Engineer: How does a binder cover a greasy patch while satisfying the charges around it? That is the problem posed by this target, a LexA repressor DNA-binding domain-containing protein.

The target sequence is: MMELTPRQSEVLDAIVLYKDRTGFPPTMLELAGLIGCASPNAAAEHVKALKKKGYISIAPGAARGITIVKSEWDTDPVSIVRDLLTGGDKARDNAVEWLKKQGVTL

The starting minibinder, 91 residues long, is: SSPEEEEQKEIIALILATIKLIIKNLLRRAKRMRGFKIDWKRYRRKMKRAIKKYKMLKKKAKKGISDKELTEIAEEILNNLEDAREILRSN

Backbone model:
Amino acid sequence: MMELTPRQSEVLDAIVLYKDRTGFPPTMLELAGLIGCASPNAAAEHVKALKKKGYISIAPGAARGITIVKSEWDTDPVSIVRDLLTGGDKARDNAVEWLKKQGVTL
Amino acid sequence: SSPEEEEQKEIIALILATIKLIIKNLLRRAKRMRGFKIDWKRYRRKMKRAIKKYKMLKKKAKKGISDKELTEIAEEILNNLEDAREILRSN
């Protein structure tokens, strides 16, 4: 199971939000500032972990080489709640599966 | 209790847990967004309303809540959270 730690989730979220607002991924220097790391090298270790878990890819030698491959939230949790409210066929199962991915026990 | 009552309690628990995670995630995102130009006053207003209604929903769920009232309160929470999320994403 390729679950992200809370810190890894924060790092991926920072990359996604930066790209959403700017149109391009952050450099390692920019990412270090976004996530509070002491150096670009510290940020790069987090990025390697995300790559290993399949959430991003990295183009070698490119300053902005991060590509987002997989969203952590591949299902919008707002939709999960709305499906539960309407009683959709798989609403319960989808909610349970999604919450387990987030590390929630019920 | 009946199986139907246990199923309703489980559905409500899933709703509350999911809303709690949406709120938690948005609060964490906001902390990371200090360097961005964001309408913080409007963001905080939306989050305050969502959290207030979330706490109300938790309280009413303990005492029993109709499907109609559950839907009304939950949708109000979700609308405010969607607004807050969009404020962080755009502009």

Analyst: The binder's first helix lies across hydrophobic target residues, including V81, L84 and W98, and continues to the target's acidic E10 and D13. Its third helix meets target V78, R82 and L85. All structures and binding outcomes here are computed predictions, not measurements. Each candidate is compared with the working design, the best so far, and its edits carry forward only if it does better.

Engineer: Binder N25, in the first helix, rests against target W73. Does N25R push affinity up or down?

Analyst: Neither direction, the prediction suggests. The arginine leaves W73 and only grazes target W98 and Q102, apparently finding no partner for its charge.

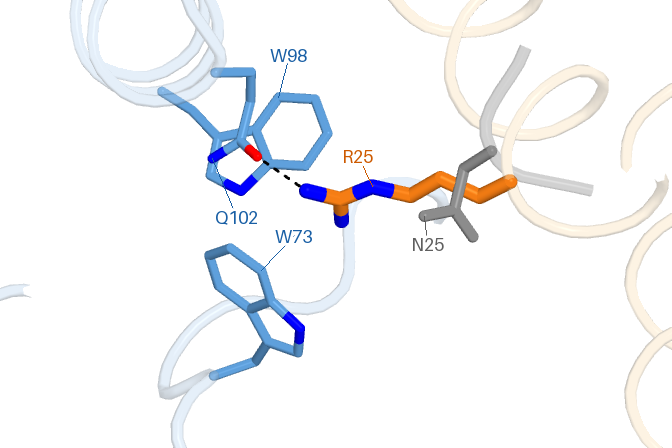
N25R is shown near target W73, W98 and Q102, with the old side chain gray, the new one orange and target residues blue. Dashes in these pictures mark polar contacts in a single prediction; only those that persist from model to model count as bonds in the text.

Engineer: One turn along, binder R29 touches target L17 and forms a salt bridge with D13. Does R29Q weaken binding?

Analyst: No, predicted binding looks unaffected. Glutamine keeps L17 but loses the bridge, which may be dispensable or offset by a new one between binder E7 and target R92.

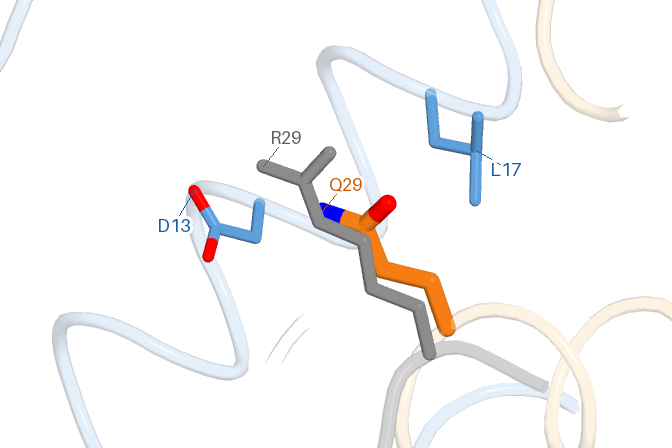
R29Q is shown with target D13 and L17.

Engineer: Binder I19 touches target V81, E82 meets target V78 and pairs with R82, and the terminal N91 brushes target R21. Do I19Y, E82S and N91S strengthen or weaken the complex?

Analyst: They weaken it, as modelled. Tyrosine still touches V81, but both serines make only glancing contact. The lost salt bridge may matter, as may lost packing at binder T18 and I22.

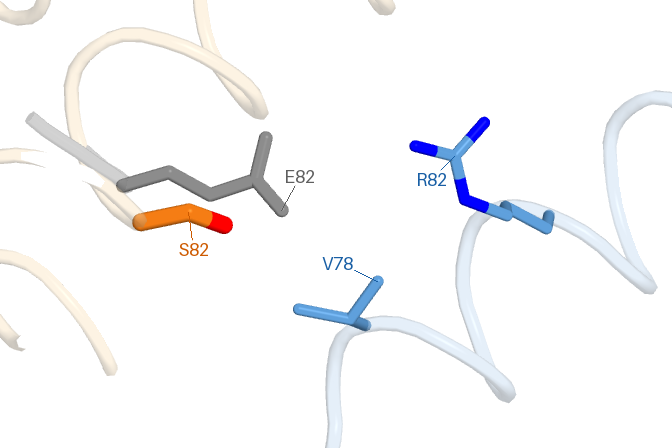
E82S is shown with target V78 and R82.

Engineer: Binder R32, late in the first helix, pairs with target E10 and sits near target R7. Which way does R32Y move affinity?

Analyst: Up, in the prediction. Tyrosine hydrogen-bonds to E10 and lies against target I35, probably keeping a polar partner while relieving repulsion between the arginines. R32Y enters the working design.

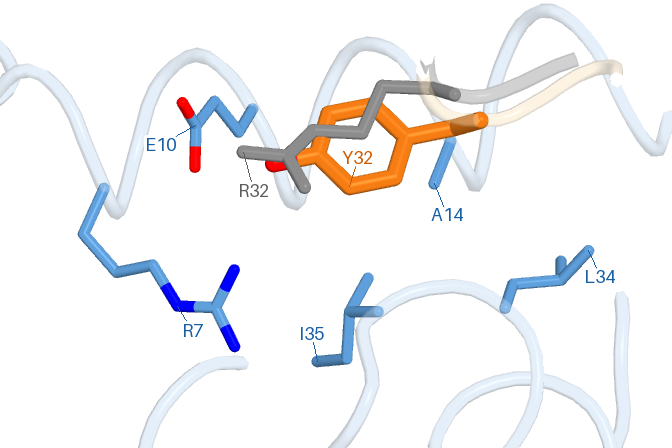
R32Y is shown with target R7, E10 and I35.

Engineer: In the binder's loop, G35 has no steady partner, F36 lies against target Y18 and R21, and I38 also touches R21. Do G35K, F36M and I38G weaken binding?

Analyst: No, computed binding is about level. Methionine keeps both partners, glycine nearly lets go, and lysine hydrogen-bonds to the backbone of target G33 and L34. Gains and losses may cancel.

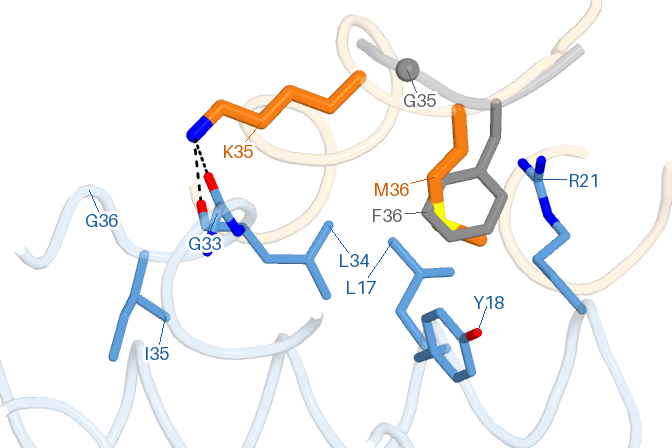
F36M and G35K are shown with target Y18, R21, G33 and L34.

Engineer: Binder A17 touches target L99, R28 bridges to target D13 and E72, and the third helix's L78 nestles against target V78, V81 and R82. Do A17V, R28N and L78E strengthen or weaken the complex?

Analyst: They are predicted to weaken it greatly. Valine keeps L99, but asparagine loses both bridges. Glutamate pairs with R82 yet puts a charge against two valines, a plausible cost, though the edits cannot be separated here.

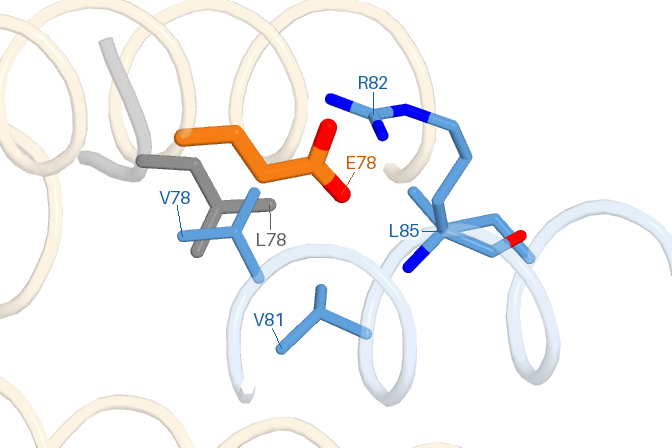
L78E is shown with target V78, V81 and R82.

Engineer: I'd welcome your opinion on F36M alone, replacing the ring against target Y18 and R21. Does affinity go up or down?

Analyst: Down, by prediction. Methionine reaches the same residues, though binder K31 loses its bridge to target E10. A flat ring may fit better here, and the two accompanying loop edits perhaps compensated earlier.

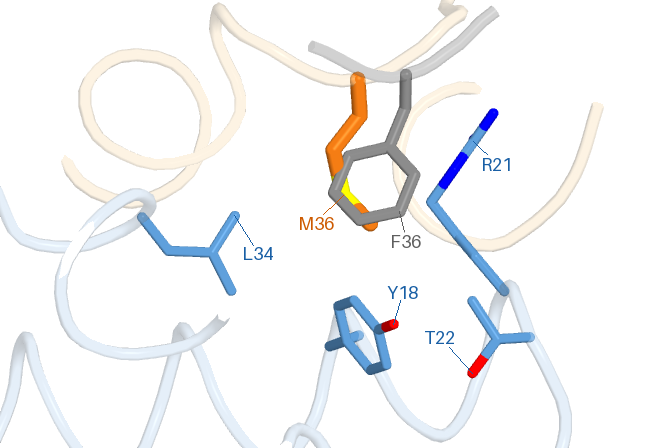
F36M is shown with target Y18 and R21.

Engineer: Binder N25 still rests on target W73. With Y32 now in the binder, does N25R weaken binding?

Analyst: No, modelled binding looks unchanged. This time arginine keeps W73 and forms a salt bridge with target D13. The contacts don't explain why that brings no benefit.

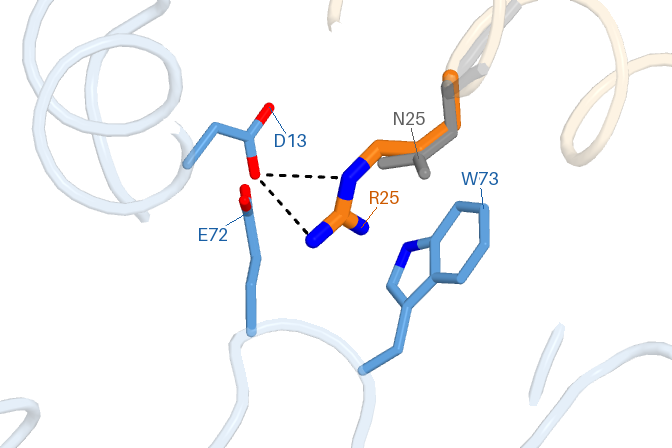
N25R is shown with target D13, E72 and W73.

Engineer: Binder L88, late in the third helix, makes a backbone hydrogen bond to target R21. Does L88E strengthen or weaken the complex?

Analyst: It does neither in the prediction. The bond persists, presumably because it does not depend on the side chain.

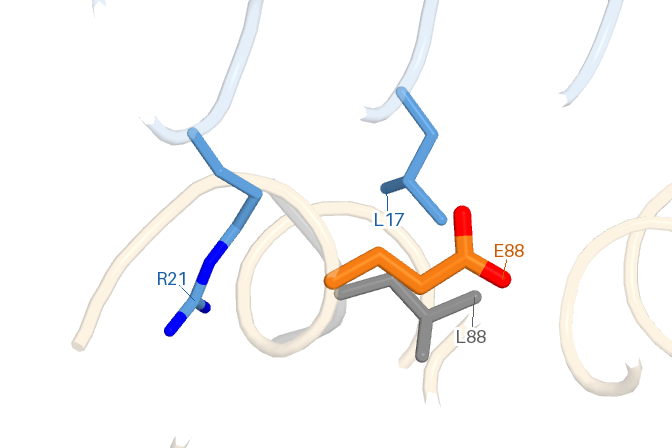
L88E is shown with target L17 and R21.

Engineer: Binder L78 sits against target V78, V81 and R82. Does L78Q send affinity up or down?

Analyst: Predicted affinity falls. Glutamine keeps the valines but loses R82, and binder I15 and I19 come away from target V81. This spot seems to want a nonpolar side chain, which also fits the candidate containing L78E.

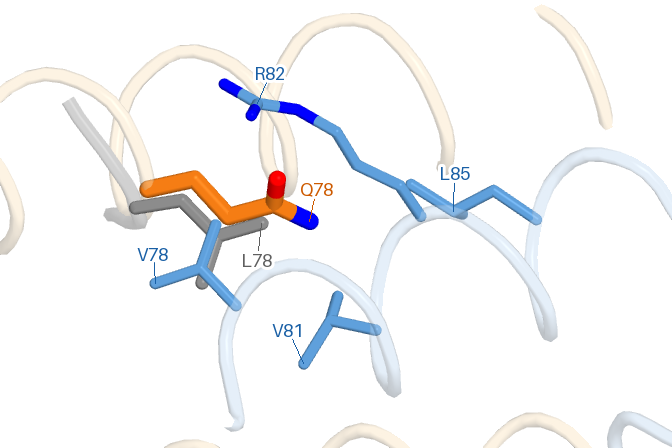
L78Q is shown with target V78, V81 and R82.

Engineer: On the third helix, binder E75 and E82 both pair with target R82, and R89 pairs with target D20. Do E75V, E82W and R89N weaken binding?

Analyst: Yes, they are expected to. All those bridges vanish, and the replacements merely skim the target. Giving up charge pairs without gaining packing is the likely cost.

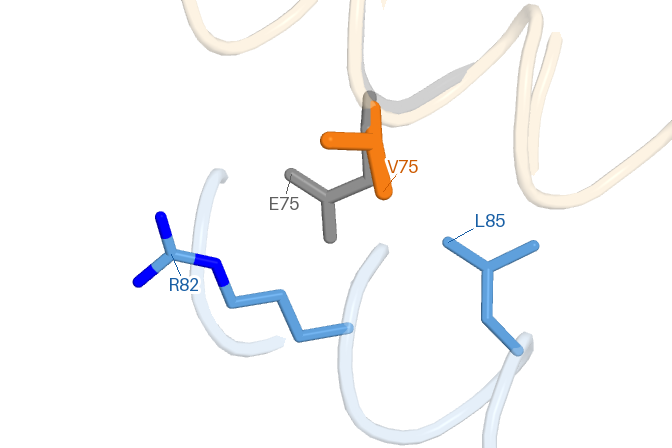
E75V is shown with target R82 and L85.

Engineer: Binder T18, midway along the first helix, touches target P77, I80 and V81. Does T18I strengthen or weaken the complex?

Analyst: Neither, as computed. Isoleucine adds target A95, W98 and L99, but binder I19, L21 and Y32 each lose some packing, perhaps cancelling the gain.

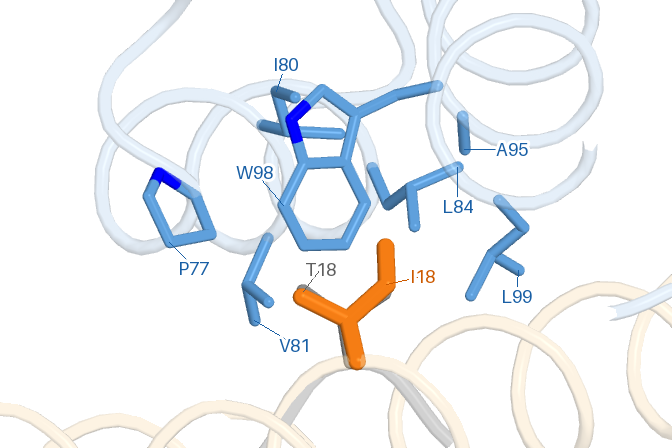
T18I is shown with target P77, I80, V81, A95, W98 and L99.

Engineer: In that helix, binder I11 touches target L84 and R92, I22 covers target P77 and V78, and K31 pairs with target E10. Do I11L, I22N and K31L raise or lower affinity?

Analyst: They lower predicted affinity. Binder L11 keeps its partners, N22 loses V78, and L31 has no lasting contact. An amide on a nonpolar surface could be responsible, as could the missing bridge.

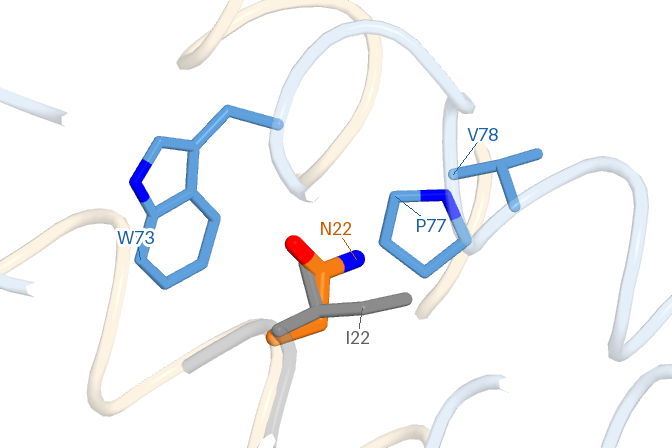
I22N is shown with target W73, P77 and V78.

Engineer: Binder T18 meets target P77, I80 and V81, N25 meets target W73, and R29 meets target D13 and L17. Does combining T18I, N25R and R29Q weaken binding?

Analyst: No, it strengthens predicted binding, and all three join the working design. Isoleucine extends to target A95, W98 and L99, while binder R25 takes over the D13 bridge and Q29 stays against D13 and L17. Each edit was neutral alone, R29Q on the starting design. Small benefits may add up, or moving the arginine may spare two neighbors from competing for one aspartate.

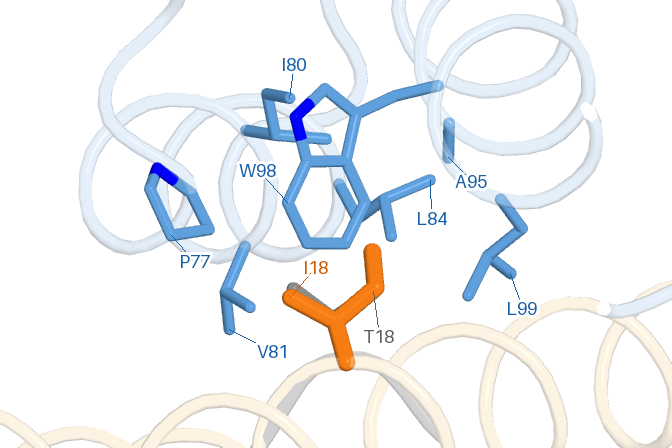
T18I is shown among target I80, V81, A95, W98 and L99.

Engineer: Binder L21 touches target W98 and Q102, R25 holds target D13 and W73, and Y32 meets target E10 and I35. Do L21Q, R25N and Y32R strengthen or weaken the complex?

Analyst: They weaken the modelled complex sharply. Glutamine keeps leucine's partners and adds target V104, while asparagine trades its position's contacts for a hydrogen bond to Q102. Arginine pairs with E10 but again approaches target R7. That repulsion and the lost D13 bridge probably both contribute.

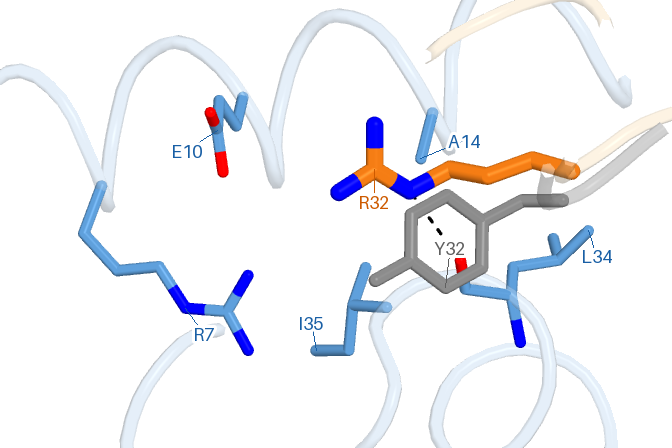
Y32R is shown with target R7, E10 and I35.

Engineer: Binder Q29 lies against target D13 and L17, G35 has no steady contact, and N79 hydrogen-bonds to target R82. Do Q29L, G35K and N79Q push affinity up or down?

Analyst: Far down, in the prediction. Leucine keeps the same neighbors, lysine finds no partner this time, and glutamine loses the R82 bond. Binder R28 also loses its bridge to D13. Disrupted polar pairing may contribute, but the contacts hardly explain so large a drop.

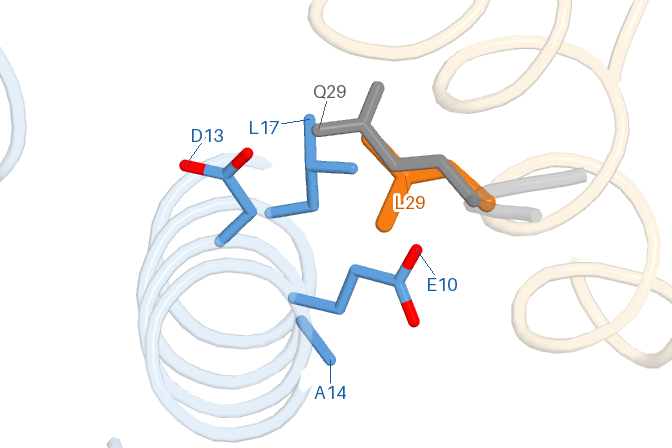
Q29L is shown with target D13 and L17.

Engineer: Binder I18 spans the patch from target P77 to L99, R28 bridges to target D13 and E72, and Y32 meets target E10 and I35. Do I18T, R28K and Y32R weaken binding?

Analyst: Yes, predicted binding is much weaker. Threonine gives up target A95 and L99, and both lysine and arginine pair with target E10. That probably cannot repay the lost packing and the bridges binder R28 supplied.

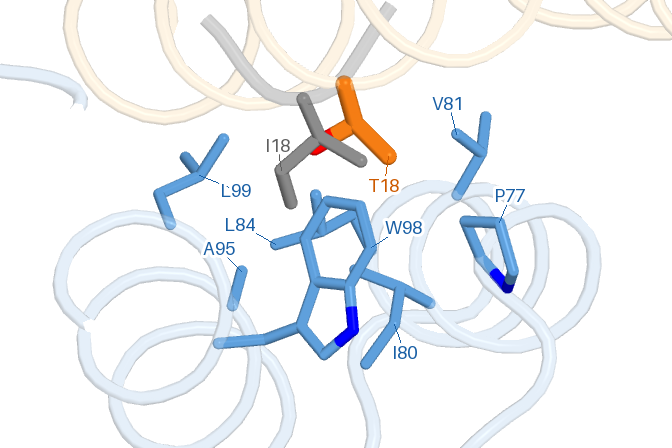
I18T is shown with target P77, V81, A95 and L99.

Engineer: The binder's own E10 pairs with target R92, Y32 meets target E10 and I35, and E75 touches target L85 while pairing with R82. Do E10Q, Y32I and E75W strengthen or weaken the complex?

Analyst: They strengthen it, as modelled, and enter the working design. Glutamine hydrogen-bonds to R92, whose salt bridge passes to binder E7. Isoleucine settles against target E10 and A14, and tryptophan lies on R82 and L85. Added nonpolar coverage may outweigh the lost polar contacts, but no single edit can take the credit.

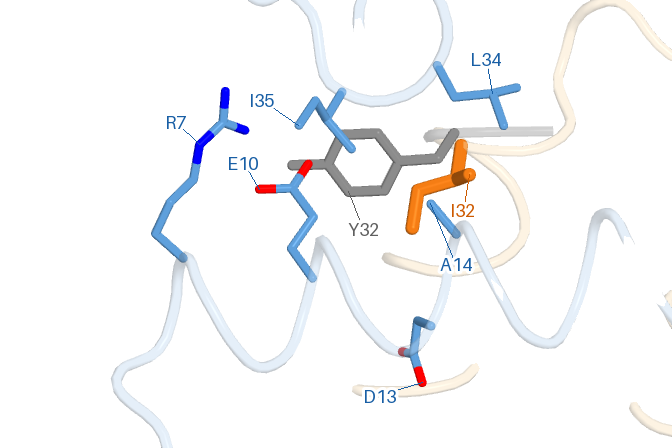
Y32I is shown with target E10, A14 and I35.

Engineer: Which design comes out best overall?

Analyst: That last candidate, which is predicted to bind far better than the start. Relative to the start, it carries E10Q, T18I, N25R, R29Q, R32I and E75W.

Its sequence is: SSPEEEEQKQIIALILAIIKLIIKRLLRQAKIMRGFKIDWKRYRRKMKRAIKKYKMLKKKAKKGISDKELTEIAWEILNNLEDAREILRSN

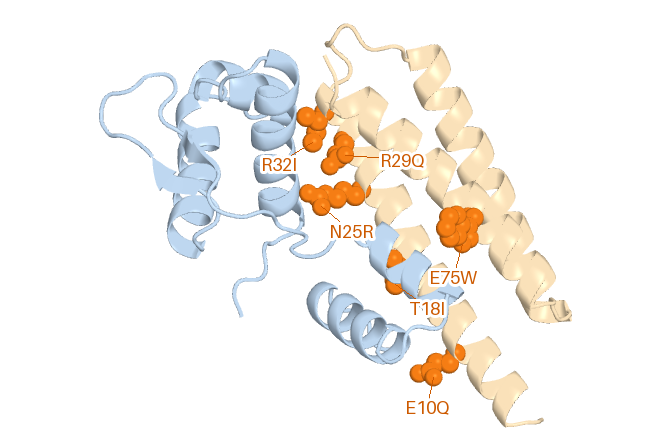
The whole final complex is shown with the target pale blue, the binder pale orange and side chains that differ from the start as orange spheres.

Engineer: So what does this target want from a binder?

Analyst: The predictions favor a nonpolar core, with binder L14, I15, I18, I22 and L78 covering the patch around target V78, V81, L84 and W98. In the binder's loop, they prefer phenylalanine to methionine at 36. At the edges, they favor binder R25 and R28 facing target D13, with glutamine at 29, and retaining binder N79 and E82 beside target R82. Binder position 32 does better uncharged, as tyrosine or, alongside Q10 and W75, isoleucine.

They disfavor a polar side chain at binder 78 and arginine at 32. Less certainly, since those edits came in groups, they disfavor a polar residue at 22, replacing R28, or removing several third-helix salt bridges at once. An extra contact alone often leaves predicted binding unchanged, and binder I18, R25 and Q29 are favored as a set.